# Tuning a helical minibinder against a fungal 6-phosphogluconolactonase

The target, a fungal 6-phosphogluconolactonase: MAKVFSFPSPDDVSHALETYLAQASATAIASTGRFTIAITGGSLPATAFKFLKASKSVDFSKWHVFWGDERCVPYDHDDSNYKLVKEQLLDHVNVPKSQVFPINQALVGNSAEAAKDYHGQLAFDCILLGIGPDGHLCSLFPGFPQVNEKEKWVTHIDDSPKPPPHRITLTMPVLNNAKEAVFVVTGSGKSEMFKTIVEDRDMGKPSTHVAPASGKLYWFVDDAASQHLSAVKPSTFKL

The starting design, an 80-residue minibinder: MTIEEKIERLFNRLRQSLARFDDGKMNAPEFIETGEELRAVYEAVLAETRDSGDEELAETLKERFSRFAIVGEHYLEAAR

The site consists mostly of proline-rich loops. One target stretch runs from Asp158 to Pro165, beside Pro133, Asp134 and the segment from Phe141 to Pro145, with Lys205 at the edge. The binder meets it with helices 1 and 3.

All structures here are models, so every effect on binding is a prediction rather than a measurement. Each step makes substitutions in the baseline, the best design so far.

## The proline loop and the Lys205 edge

What happens when Arg15Lys is paired with Glu77Ala? The binder's Arg15, on helix 1, hydrogen-bonds to the backbone of target Ser160 and lies against Pro161, Lys162, Pro163 and Pro165. Its Glu77, on helix 3, forms a salt bridge with target Lys205. The pair is predicted to destabilize the complex severely, and no reliable pose emerges. Losing arginine's flat guanidinium group or the salt bridge could each be responsible.

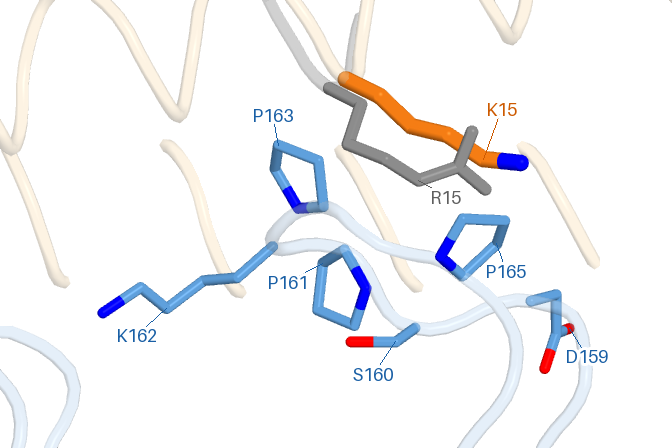
Arg15Lys beside the target loop from Asp159 to Pro165, with the old side chain gray, the new one orange and target residues blue. Throughout, dashed lines are the polar contacts of just the one model drawn; a bond that most other predictions lack is treated as absent in the text.

How does His74Leu fare? On helix 3, His74 rests against the target's Asp134, Pro142 and Lys205, hydrogen-bonding to the lysine. Predicted affinity decreases. Leucine keeps those neighbors but cannot make the hydrogen bond, and the binder's Glu77 also loses its salt bridge, suggesting that this edge prefers polar partners.

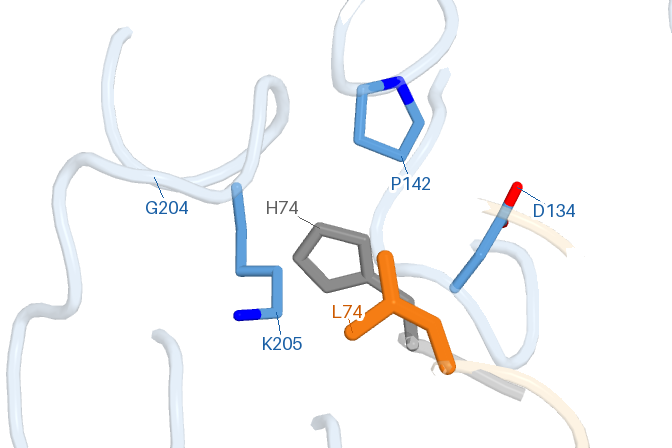
His74Leu with target Asp134, Pro142 and Lys205.

What do Glu55Thr and Ala78Ser do together? Both lie on helix 3, where Glu55 has no lasting target contact and Ala78 only grazes Pro133, Glu192 and Met193. The modelled interface improves, and both substitutions enter the baseline. Thr55 still makes no steady contact, while Ser78 hydrogen-bonds to the backbone of target Pro133. That bond is a plausible explanation, though neither substitution is tested alone.

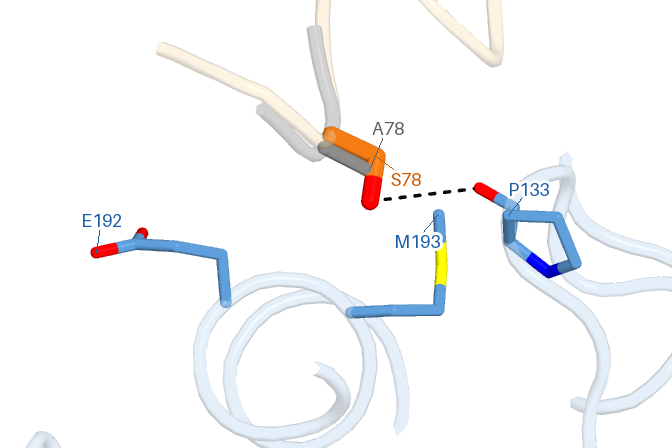
Ala78Ser with target Pro133, Glu192 and Met193.

## Between the Ser160 and Gly143 loops

What follows from Arg15Gln with Ile70Leu? In this baseline, Arg15 bonds to the target's Ser160 backbone and covers Pro161, Pro163 and Pro165, while Ile70 on helix 3 touches Gly143. The variant is a far poorer predicted binder. Gln15 keeps the hydrogen bond and touches Lys162 and Pro163, but leaves Pro161 and Pro165. Leu70 scarcely reaches the target. The hydrogen bond alone seems insufficient, although either substitution may carry the cost.

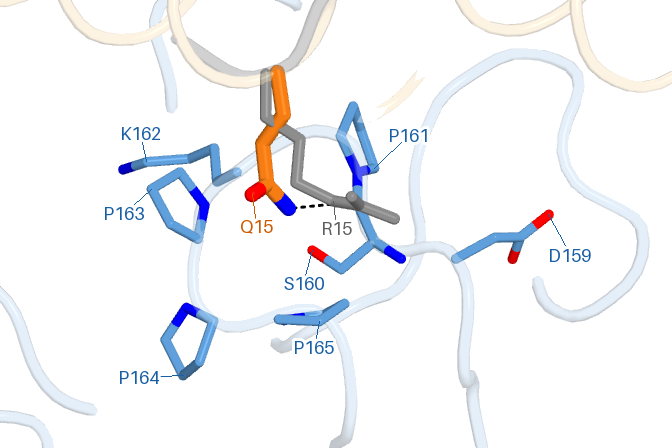
Arg15Gln with target Ser160, Pro161, Lys162, Pro163 and Pro165.

And Arg15Met with Ile70Leu? The same contacts are in play: Arg15 on the Ser160 loop and Ile70 on Gly143. Predicted affinity decreases sharply. Met15 lies along target Lys162, Pro163 and Pro165 without the hydrogen bond or the Pro161 contact, and Leu70 again only skims the surface. Position 15 may need both reach and polarity, but the shared Ile70Leu could also explain both results.

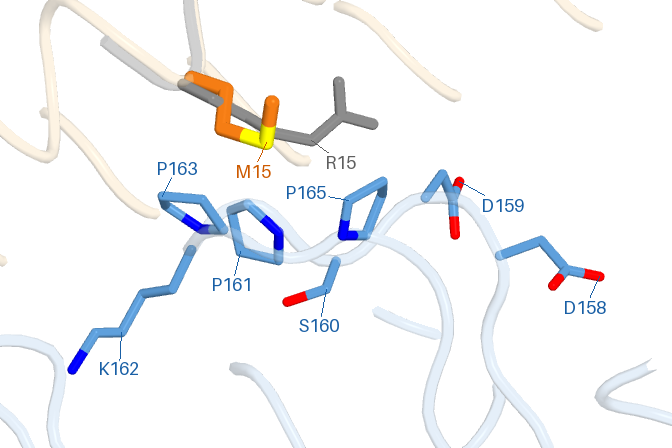
Arg15Met with the target loop from Asp158 to Pro165.

## Around Asp159 and Pro161

What is the effect of Phe68Leu? The ring of Phe68, on helix 3, sits against the target's Phe144, Asp159 and Pro161. The modelled interface deteriorates badly. Leucine retains only Pro161, and the binder also loses Arg15's hydrogen bond and Val71's contact with Phe144. A branched aliphatic side chain probably fits this spot less well than a flat ring.

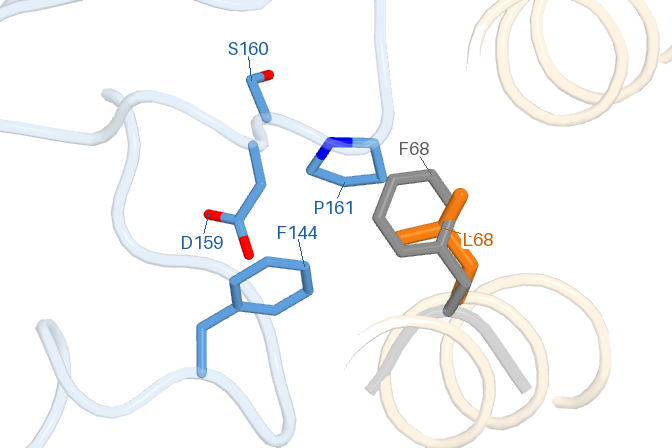
Phe68Leu with target Phe144, Asp159, Ser160 and Pro161.

Where does Arg64His lead? In the baseline, this helix 3 arginine only brushes target Asp159. The predicted effect is negative. Histidine touches Asp159 just as lightly, so direct contacts explain little. Losing a positive charge near the aspartate may matter, as may shifts that take binder Arg15 off Pro161 and Arg67 off Gly143.

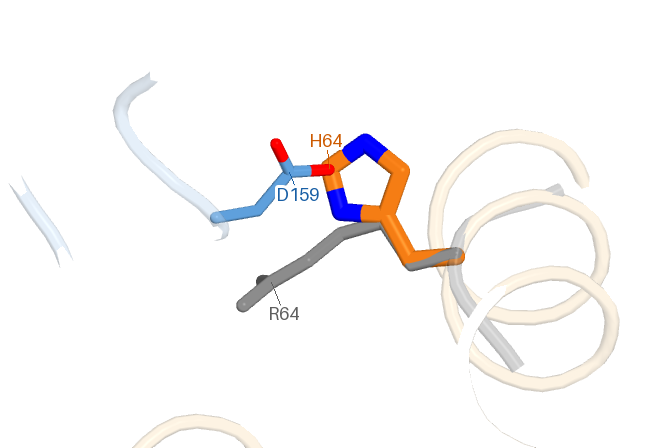
Arg64His beside target Asp159.

What does Val71Phe do? Val71 sits centrally on helix 3, among the target's Asp134, Pro142, Phe144 and Pro161. The substitution is predicted to destabilize the complex strongly. The ring reaches Phe141 and Lys162 but gives up Phe144, while binder Leu18 leaves Pro161 and Asp22 leaves Pro133. The extra bulk appears to push helix 1 out of place.

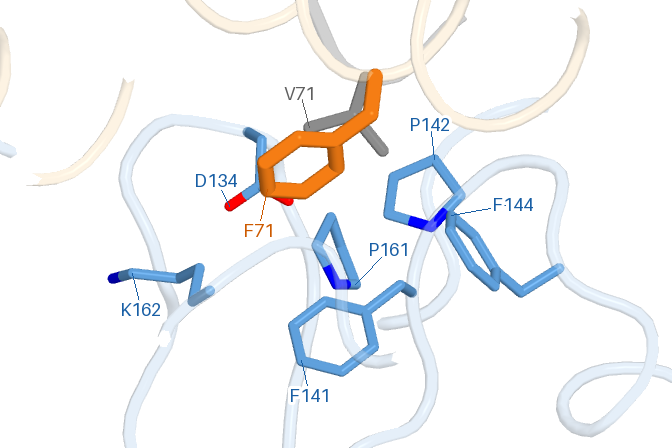
Val71Phe with target Asp134, Phe141, Pro142, Phe144, Pro161 and Lys162.

What if Val71Phe comes with Ser78Leu? Val71 occupies that same hollow, and Ser78 bonds to the target's Pro133 backbone. Predicted affinity decreases steeply. Phe71 now misses both Pro142 and Phe144, and Leu78 touches Pro133 without a hydrogen bond. Since Val71Phe alone already carries a large penalty, the leucine's share is unclear.

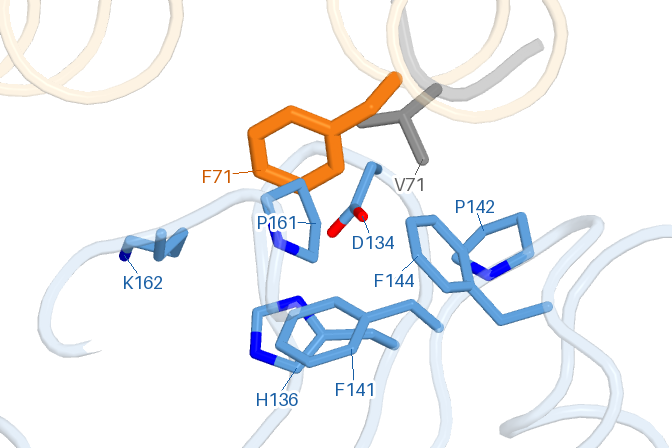
Val71Phe with target Asp134, His136, Phe141, Pro142, Phe144 and Pro161.

## The flanks of the site

How do Arg64Trp and Tyr75Trp play out? On helix 3, Arg64 grazes target Asp159, while Tyr75 lies over Pro133 and Asp134. The predicted effect is strongly negative, and the binder's placement becomes uncertain. The bulky indoles may crowd the interface, but their effects cannot be separated.

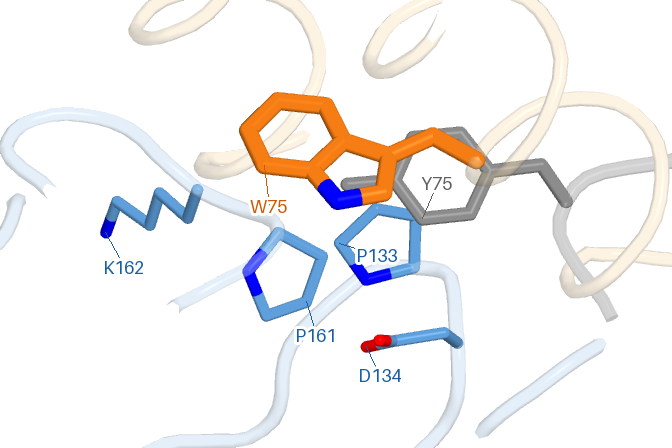
Tyr75Trp with target Pro133, Asp134, Pro161 and Lys162.

What about Arg15Ile with Tyr75Asn? Arg15 holds the target's Ser160 backbone and neighboring prolines, and Tyr75 covers Pro133 and Asp134. This is a much poorer predicted binder, with no dependable pose. Both replacements are shorter and may leave the prolines uncovered, though neither can be singled out.

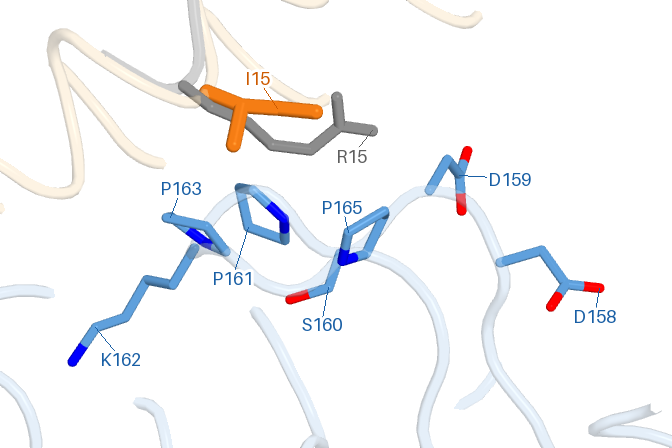
Arg15Ile with the target loop from Asp158 to Pro165.

What comes of Leu18Glu? Leu18, on helix 1, rests on target Pro161. Predicted affinity decreases greatly, and the model settles on no convincing pose. Burying a carboxylate against a nonpolar proline ring, with target Asp134 nearby, is probably costly.

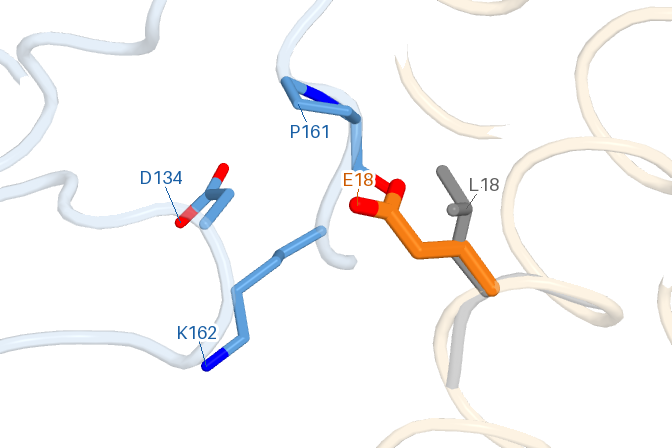
Leu18Glu, laid onto the baseline pose, with target Asp134, Pro161 and Lys162.

## The Asp159 side and beyond

What does Phe68His bring? Phe68 makes only packing contacts with the target's Phe144, Asp159 and Pro161. The substitution is predicted to stabilize the complex and joins the baseline. His68 gives up Phe144 but stays against Asp159 and Pro161, and hydrogen-bonds to both the side chain and backbone of Asp159. Nearby, binder Asp22 gains a salt bridge with Lys162, while Glu77 loses its bridge to Lys205. Unlike leucine, histidine keeps a flat ring, and its polar nitrogens likely suit the aspartate better than phenylalanine does.

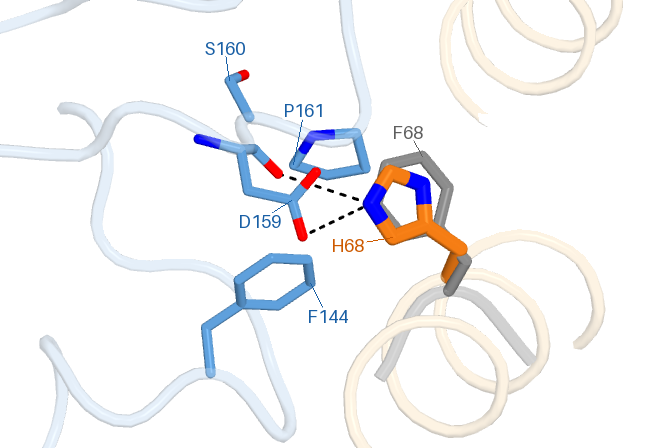
Phe68His with target Phe144, Asp159, Ser160 and Pro161.

How does Arg67Gln compare? On helix 3, Arg67 stretches across target Gly143, Phe144 and Pro145. Predicted affinity is essentially unchanged, so the baseline keeps arginine. Gln67 touches only Phe144, but binder Ile70 picks up Gly143, which may compensate.

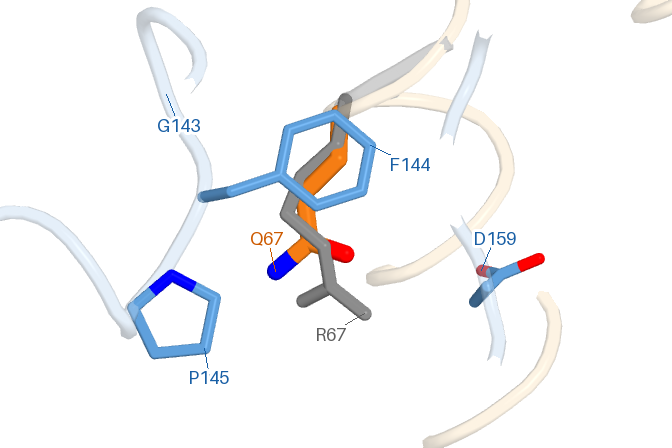
Arg67Gln with target Gly143, Phe144, Pro145 and Asp159.

What changes with Phe11Met? Phe11, on helix 1, makes only glancing contact with target Asp159. The predicted effect is neutral, and Phe11 stays. Methionine is just as marginal, suggesting that this position contributes little directly.

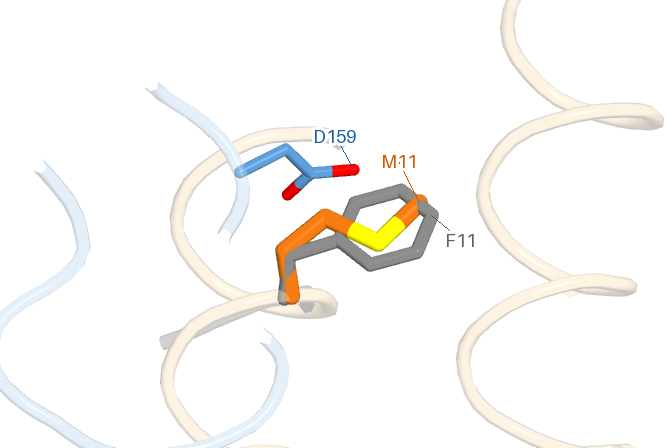
Phe11Met beside target Asp159.

What is the result of Arg39Glu? Arg39 sits on helix 2 and has no steady target contact. The modelled interface is about as good as before, and the baseline stands. Glu39 also stays clear of the target, probably too far away for the charge reversal to matter.

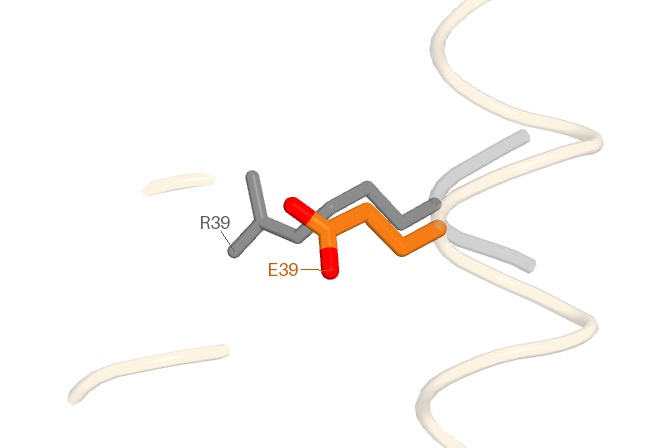
Arg39Glu, with no target residue close enough to draw.

## What this target wants

The best design carries Glu55Thr, Phe68His and Ala78Ser: MTIEEKIERLFNRLRQSLARFDDGKMNAPEFIETGEELRAVYEAVLAETRDSGDTELAETLKERFSRHAIVGEHYLESAR

It is a better predicted binder than the starting design, and its interface is modelled with confidence.

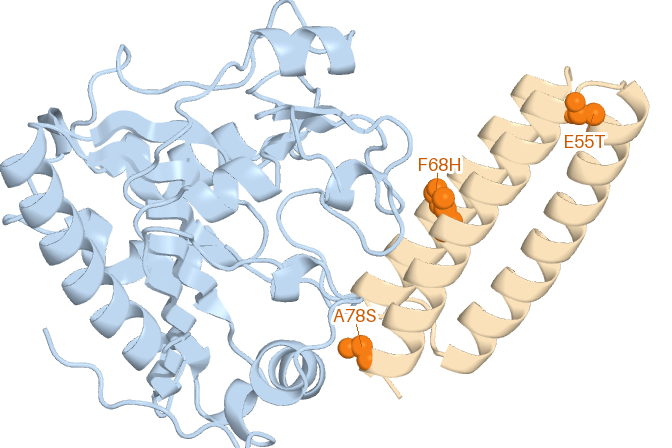
The final complex, with the target pale blue, the binder pale orange and side chains that differ from the start as orange spheres.

The predictions favor a compact nonpolar center, with binder Leu18 on target Pro161 and Val71 between Asp134, Pro142, Phe144 and Pro161. They disfavor an acid at position 18 or a large ring at 71.

Around that center, they favor side chains that combine packing with polar bonds. At binder position 68, histidine does better than phenylalanine, and leucine much worse. His68, Arg15 and Arg64 all engage target Asp159 in the final model, the arginines through salt bridges. Histidine is also preferred to leucine at 74, beside target Lys205.

Arg15, Ile70 and Tyr75 look worth keeping, and Ser78 looks useful beside target Pro133, although each changes only alongside another substitution. Positions 11, 39 and 67 tolerate the replacements tried. Overall, the models favor covering the target's prolines, giving Asp159 polar partners and avoiding extra bulk in the middle.